# A nanobody against the nickel chaperone HypA

The starting design is a nanobody (VHH) modelled on HypA, the hydrogenase maturation nickel metallochaperone of Pseudaquidulcibacter saccharophilus. All structures and effects on binding described here come from computer prediction, not from laboratory tests.

Target sequence: MSICESVLEHIEAICKRENATKVKKVILEIGCFAGVENDALHFCFDAISNGTTAEGATLEIMDQCGSATCFECSENFETNDRLSLCPKCGSGRIMVNGGDALRIKNLEVV

Starting binder: QVQLQESGGGLVQAGGSLRLSCAVSGSIISLYDMDWYRQAPGKQRELVASLNTDGDTNYADSVKGRFTITRDNAKNTVYLQMNSLKPEDTAVYYCHALQNIIIGGSKPPHYWGQGTQVTVSS

A model of the two together, with the target as the first chain:
């Protein structure tokens, strides 16, 4: 099952709980480490939403930076590179702890 | 910027009832697992009731059968109906929202309200 199909399934479940008949806008937040190509998601979503409550909905994607914690000095910092160095102490001993998620940030329905 | 605002707390005699409200702005509550927590003076914050996006509820043993969590999606509000109140229910009650995530294993975003005081007199 593709990422796009999973997004649509979640939207339809929400619509059922809301008794909504139409989705006007979907706002997604996608982390830089989530492994998602934004243009591919736009194309796929337009294609598979036909005939569903999400047909014709506007899809907005907000990118999210990754985050990491340094094991040496405990500094928390943003990064888009899993191999970055701590900006405070220069250590390569870091743990990436954010930026790997795709979530529905908001949904506008009728 | 998701914000949670609790209301409905107050002073009530033992055996009485209160209904707490948690109004959510900035997003729709159907995207969240919604919880109520409470914290009595000198104690750790504890889960009281939860309502997930599928509509499943869970309750702490100390409140089971007396408290009911519900939501009204049209008003974007979660409620905690508290019946048969006891002095040990005295606490600050907090609304909590946990965002569901489609992909990933990172810590989901979560939000807290500022709390509303419930005081149950003997």
């Amino acid at each position: 099952m593709s990422i796009c199909e999973s997004v649509l399934e979640h939207i339809e479940a929400i619509c059922k709980r809301e008794n909504a008949t139409k989705v006007k806008k979907v706002i997604l937040e996608i982390g830089c480490f989530a492994g998602v190509e934004n243009d591919a998601l736009h194309f796929c979503f337009d294609a598979i939403s036909n005939g569903t409550t999400a047909e014709g909905a506007t899809l907005e994607i907000m990118d999210q930076c990754g985050s990491a914690t340094c094991f040496e000095c405990s500094e928390n910092f943003e990064t888009n590179d899993r191999l970055s160095l701590c900006p405070k102490c220069g250590s390569g001993r870091i743990m990436v702890n954010g930026g790997d998620a795709l979530r529905i940030k908001n949904l506008e329905v009728v | 910027q998701v914000q949670l605002q609790e209301s409905g707390g107050g002073l009530v005699q033992a055996g009485g009832s209160l209904r707490l409200s948690c109004a959510v702005s900035g997003s729709i509550i159907s995207l969240y697992d919604m919880d109520w927590y409470r914290q009595a003076p000198g104690k750790q914050r504890e889960l009281v009731a939860s309502l997930n996006t599928d509509g499943d509820t869970n309750y702490a043993d100390s409140v089971k059968g007396r408290f009911t969590i519900t939501r009204d999606n049209a008003k974007n509000t979660v409620y905690l109906q508290m019946n048969s109140l006891k002095p040990e229910d005295t606490a600050v009650y907090y609304c909590h929202a946990l965002q569901n995530i489609i992909i990933g294993g990172s810590k989901p975003p979560h939000y807290w309200g500022q709390g509303t005081q419930v005081t149950v007199s003997s």

Numbering is sequential along each chain, not by an antibody scheme. The binder sits across a helix and a neighbouring strand. In CDR3, I102 and I103 pair their backbones with the target's strand residue L102 and reach the helix with their side chains. In CDR1, L31 rests on the target's I14, I104 and N106, while in CDR2, D54 forms a salt bridge with the target's R17.

Each mutant is built on the reference, meaning the best design so far, and compared with it.

## CDR3 and CDR1 along the strand

Benchmarked against the starting design, the I101->T mutant ranks higher for predicted binding and becomes the reference. The isoleucine lies against the target's A101 and R103, whereas the smaller, polar threonine only grazes the target's H10. The binder's I102 also loses touch with the target's S6, so the contacts do not explain the gain.

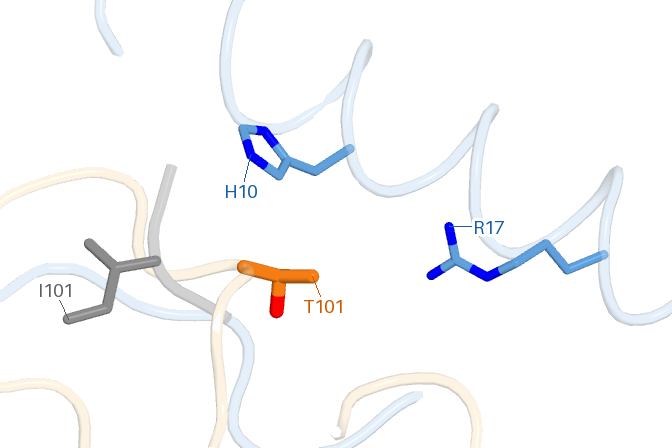
I101->T near the target's H10 and R17, with the old binder laid onto the new pose, the old side chain gray, the new one orange and target residues blue. Dashes in these pictures mark polar contacts in a single prediction; some don't hold up in repeat predictions, and the text doesn't count them.

Grafting S27->L onto the reference greatly loosens its predicted grip, and the change is dropped. This CDR1 serine hydrogen-bonds to the backbone of the target's K105, and with leucine the model finds no reliable placement for the binder. A likely reason is that a hydrocarbon side chain cannot supply that bond.

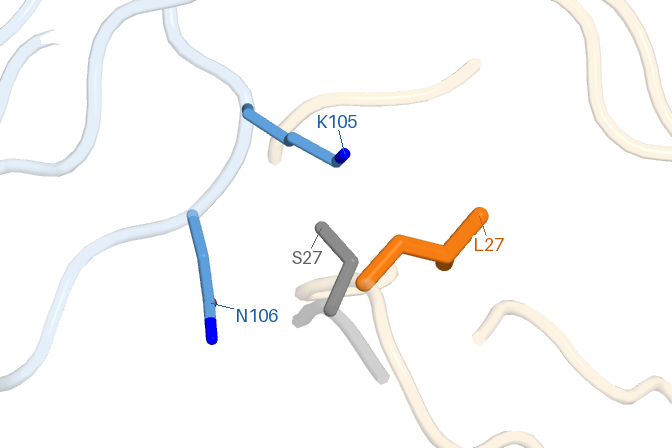
S27->L beside the target's K105 and N106, with the mutant laid onto the earlier design's pose.

The complex bearing N100->I/I103->M/K107->P is predicted to be tighter, and all three CDR3 changes are kept. The binder's I103, which in the reference covers the target's S6, V7, H10 and L102, gives way to a methionine on I3 and L102, with the backbone pairing intact. The new I100 brushes the target's H10 and R103. Where lysine skimmed the target's N97, the backbone of P107 bonds to the target's R103.

That arginine also gains hydrogen bonds from the binder's T101 and S106 while losing one from Q99, and the backbone of binder G105 now bonds to the target's D100. The loop seems to settle better on the strand, though no single change can be credited.

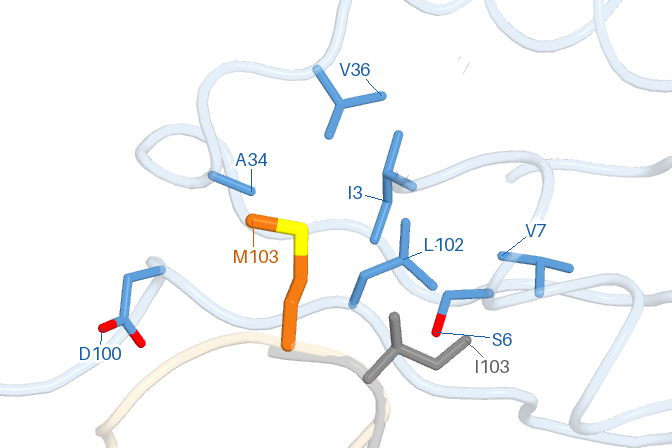
I103->M among the target's I3, S6, V7, A34, V36, D100 and L102.

Let's talk about Q99->H. It makes little difference to predicted binding, so glutamine stays. Both side chains lean on the target's R103 and hydrogen-bond to the backbone of its I104, which suggests histidine can do the same job. CDR1 meanwhile loses the bond from S27 to the target's K105 and the contact of L31 with the target's I14.

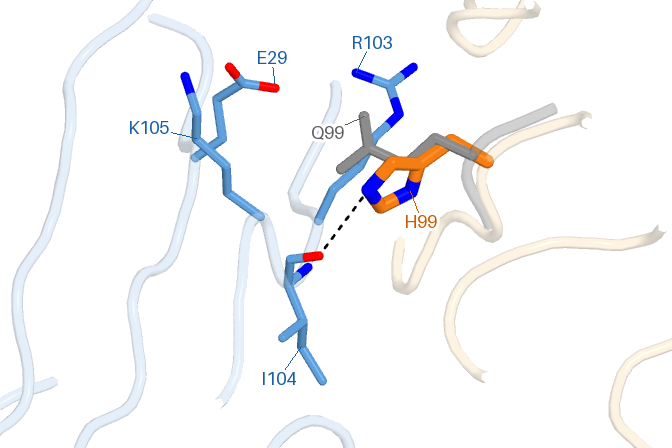
Q99->H with the target's E29, R103, I104 and K105.

## The rim of the interface

Benchmarked against the reference, Y32->N/G104->N ranks far lower for predicted binding and is discarded. The binder's Y32 only grazes the target's K105, and its G104 the target's D100 and A101, yet the mutant has no dependable pose. The loop may need glycine's flexibility, or the tyrosine may support the binder's own structure, but these contacts cannot settle it.

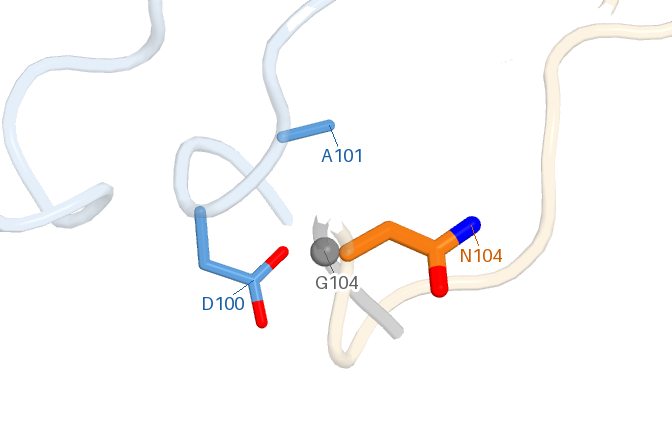
G104->N next to the target's D100 and A101.

Grafting Y111->D onto the reference leaves its predicted grip about the same, and it is not adopted. This CDR3 tyrosine just reaches the target's K105, and aspartate makes no lasting contact despite its opposite charge. Elsewhere, the binder's S30 loses its backbone bond to the target's R17, and P109 comes off the target's R103. Position 111 appears to contribute little.

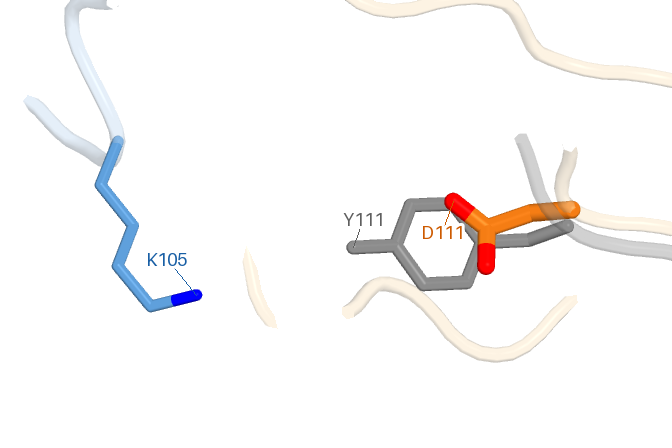
Y111->D near the target's K105.

The complex bearing I28->D/Q99->A/S106->G is predicted to be much looser, with no trustworthy pose, so the reference stands. Aspartate puts a negative charge where the binder's I28 lightly meets the target's I14, E18, N106 and L107. Alanine cannot make glutamine's bond to the target's I104, and glycine lacks the hydroxyl that the binder's S106 offers to the target's D100. Any of these could be responsible.

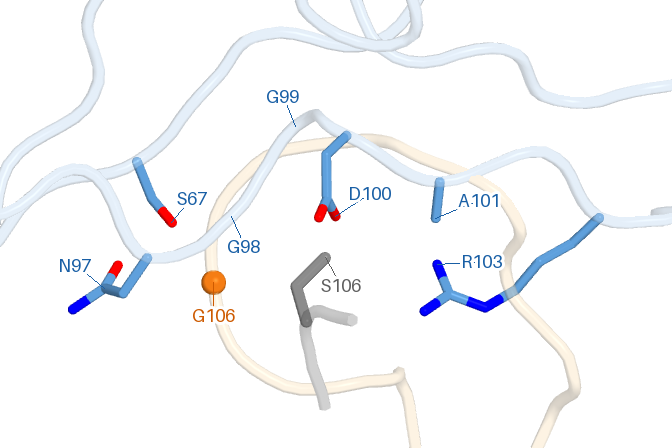
S106->G with the target's S67, N97, G98, G99, D100, A101 and R103, the mutant laid onto the earlier design's pose.

## The helix face and the CDR3 turn

Let's talk about L31->F/M103->G/S106->G. It badly hurts predicted binding, leaves the binder's position uncertain and is set aside. Phenylalanine may be too large for leucine's place against the target's I14, I104 and N106. The glycines remove methionine's cover of the target's I3 and L102 and serine's side-chain bond to its D100, and may also make CDR3 too floppy.

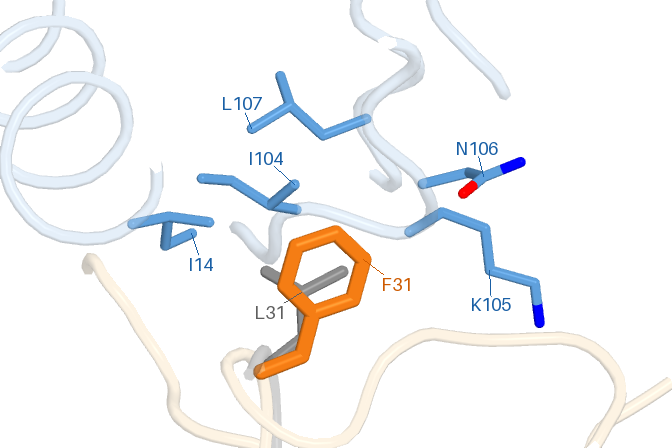
L31->F among the target's I14, I104, K105, N106 and L107.

Benchmarked against the reference, S27->E/S30->W/S106->W ranks far lower for predicted binding and is not kept. All three serines make hydrogen bonds: S27 to the target's K105 backbone, S30 to its R17 and E18, and S106 to its D100 and R103. The mutant cannot be placed with confidence, plausibly because charge and bulk disturb these close polar fits.

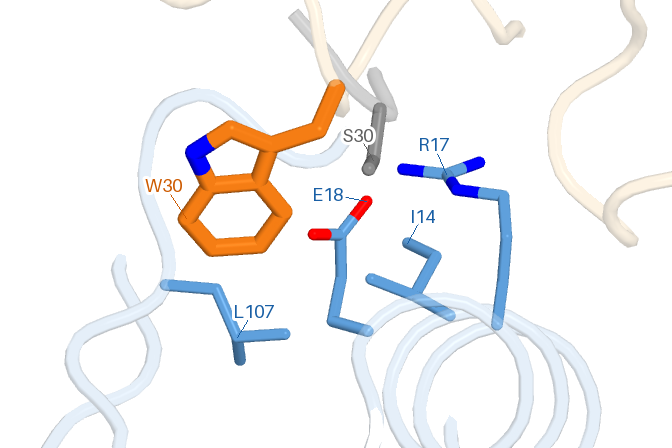
S30->W by the target's I14, R17, E18 and L107.

Grafting I102->L/S106->K onto the reference loosens its predicted grip, so both changes are dropped. Leucine keeps the backbone pairing and the contacts with the target's V7, H10, L102 and I104, but no longer reaches S6. Lysine gives up serine's bonds to the target's D100 and R103, merely skirting N97 and D100. The binder's G105 picks up a backbone bond to that arginine, while S30 loses its own to the target's R17. Either change may carry the cost.

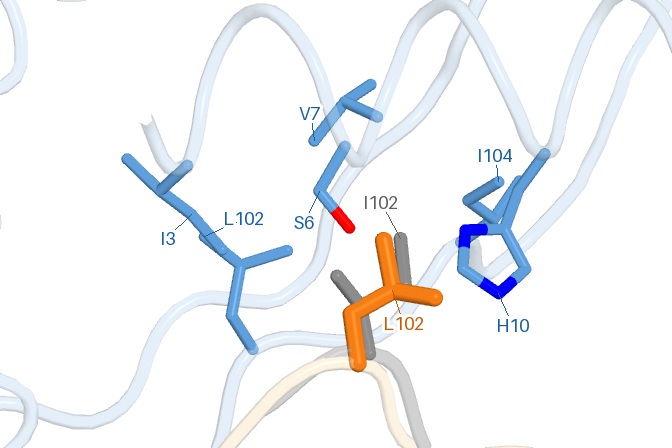
I102->L against the target's I3, S6, V7, H10, L102 and I104.

The complex bearing S30->D is predicted to be about as tight as the reference, which keeps its serine. Aspartate rests on the target's I14 and E18 and forms a salt bridge with R17. However, serine's hydrogen bonds give way to a like charge beside E18, and the binder's N73 loses its bond to the R17 backbone. The gains and losses probably cancel.

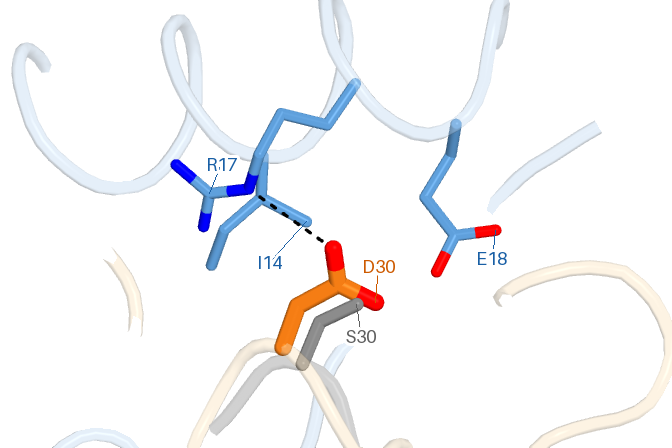
S30->D with the target's I14, R17 and E18.

## CDR1, CDR2 and the CDR3 tip

Let's talk about S27->K/T53->S. It helps predicted binding, and the pair enters the reference. Lysine preserves the hydrogen bond to the backbone of the target's K105 and also lies along its N106. In CDR2, serine makes the same backbone bond to the target's R17 as threonine.

CDR1 also reseats. Its I28 settles on the target's E18 and L107, and S30 replaces L31 against I14 while losing its backbone bond to R17. The new contacts point toward the lysine, but the two changes are not separated here.

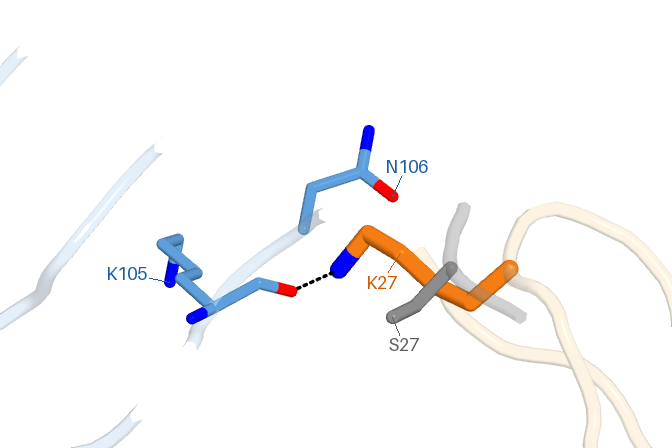
S27->K beside the target's K105 and N106.

Benchmarked against the reference, S106->R ranks lower for predicted binding, and serine stays. Arginine only brushes the target's D100 and loses serine's bonds to D100 and R103. The binder's G105 gains a backbone bond to the target's R103, but several CDR1 contacts disappear. Together with the glycine, tryptophan and lysine mutants, this suggests the position suits a short hydrogen-bonding side chain.

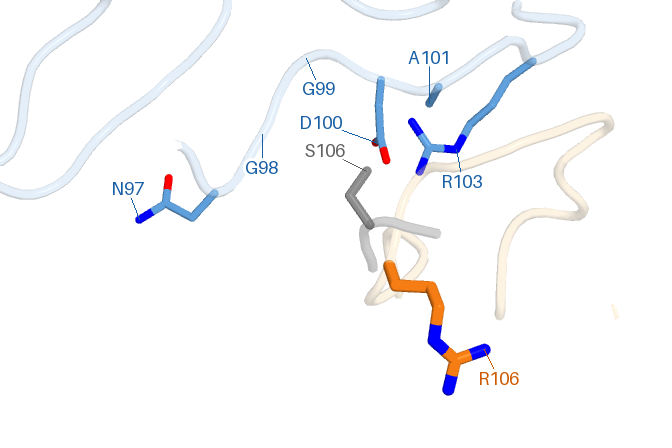
S106->R near the target's N97, G98, G99, D100, A101 and R103.

Grafting K27->G onto the reference loosens its predicted grip, so lysine is retained. Glycine loses the bond to the target's K105 backbone and hardly reaches its N106. The binder's S30 and N73 also shed contacts with the helix. Serine and lysine can donate a side-chain hydrogen bond, whereas glycine, leucine and charged glutamate cannot, which may explain the pattern at this position.

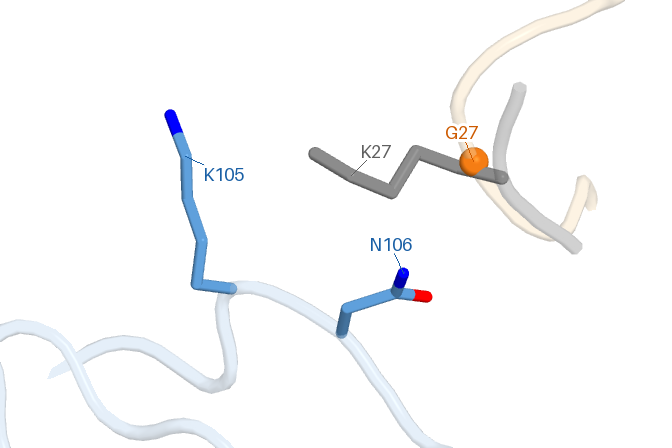
K27->G beside the target's K105 and N106.

The complex bearing I28->F is predicted to be looser, and isoleucine remains. Phenylalanine stays on the target's E18 but trades L107 for V109. The binder's L31 leaves the target's N106, and N73 loses a bond to E18, suggesting that the larger ring nudges CDR1 out of place.

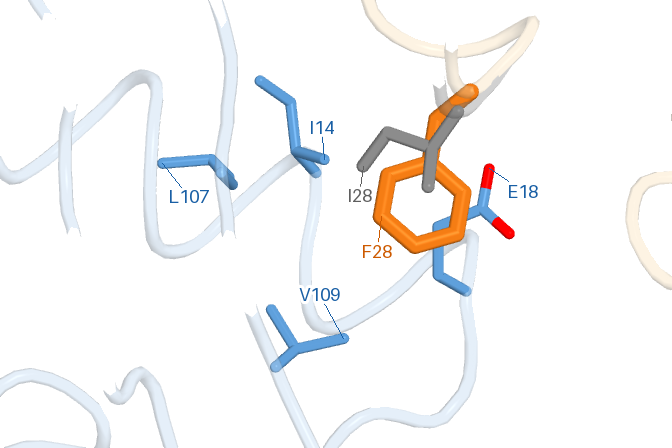
I28->F among the target's I14, E18, L107 and V109.

Let's talk about G105->R. It helps predicted binding and is carried forward. Arginine makes the same backbone hydrogen bond to the target's D100 as glycine, with no salt bridge seen, so the contacts do not account for the gain. A stiffer loop or longer-range attraction to the aspartate might contribute.

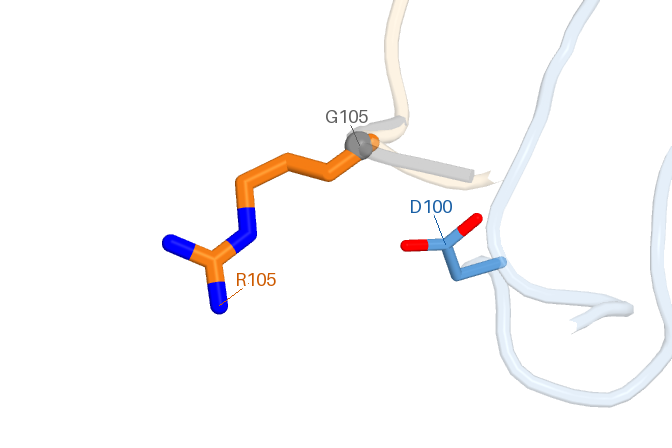
G105->R next to the target's D100.

## The whole interface

The best design carries S27->K/T53->S/N100->I/I101->T/I103->M/G105->R/K107->P. Its predicted binding is far better than that of the starting design, and its interface is modelled with confidence.

Final binder: QVQLQESGGGLVQAGGSLRLSCAVSGKIISLYDMDWYRQAPGKQRELVASLNSDGDTNYADSVKGRFTITRDNAKNTVYLQMNSLKPEDTAVYYCHALQITIMGRSPPPHYWGQGTQVTVSS

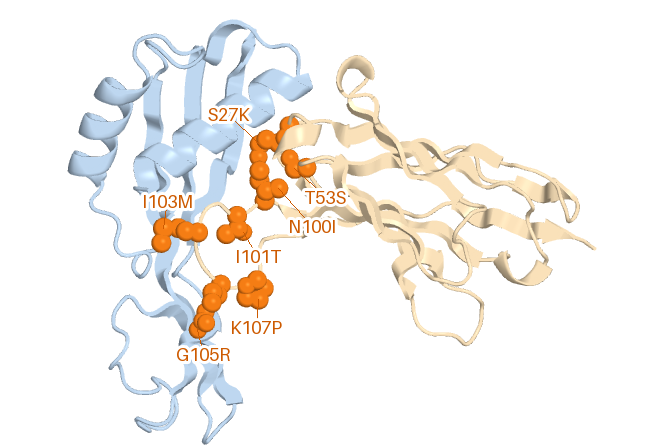
The final complex, with the target pale blue, the binder pale orange and the side chains that differ from the start as orange spheres.

The predictions favor a CDR3 that pairs its backbone with the target's L102 and lays hydrophobic side chains between strand and helix, here I102 and M103. Around the target's D100, R103 and I104, they favor hydrogen-bonding side chains at binder positions 99 and 101 and a small serine at 106. Arginine is preferred to glycine at binder position 105.

In CDR1, they favor a hydrogen-bond donor at 27 for the target's K105 backbone, and moderately sized aliphatic residues at 28 and 31. The target's R17 and E18 are met by the binder's small polar S30, S53, D54 and N73.

The changes to avoid, by these predictions, are leucine or glycine at binder position 27, phenylalanine at 28 and a long basic side chain at 106. Combinations that strip or enlarge several contacting side chains at once also fare badly. Adding a charge opposite a target residue, as at binder positions 30 and 111, brings no predicted gain on its own in either of those places.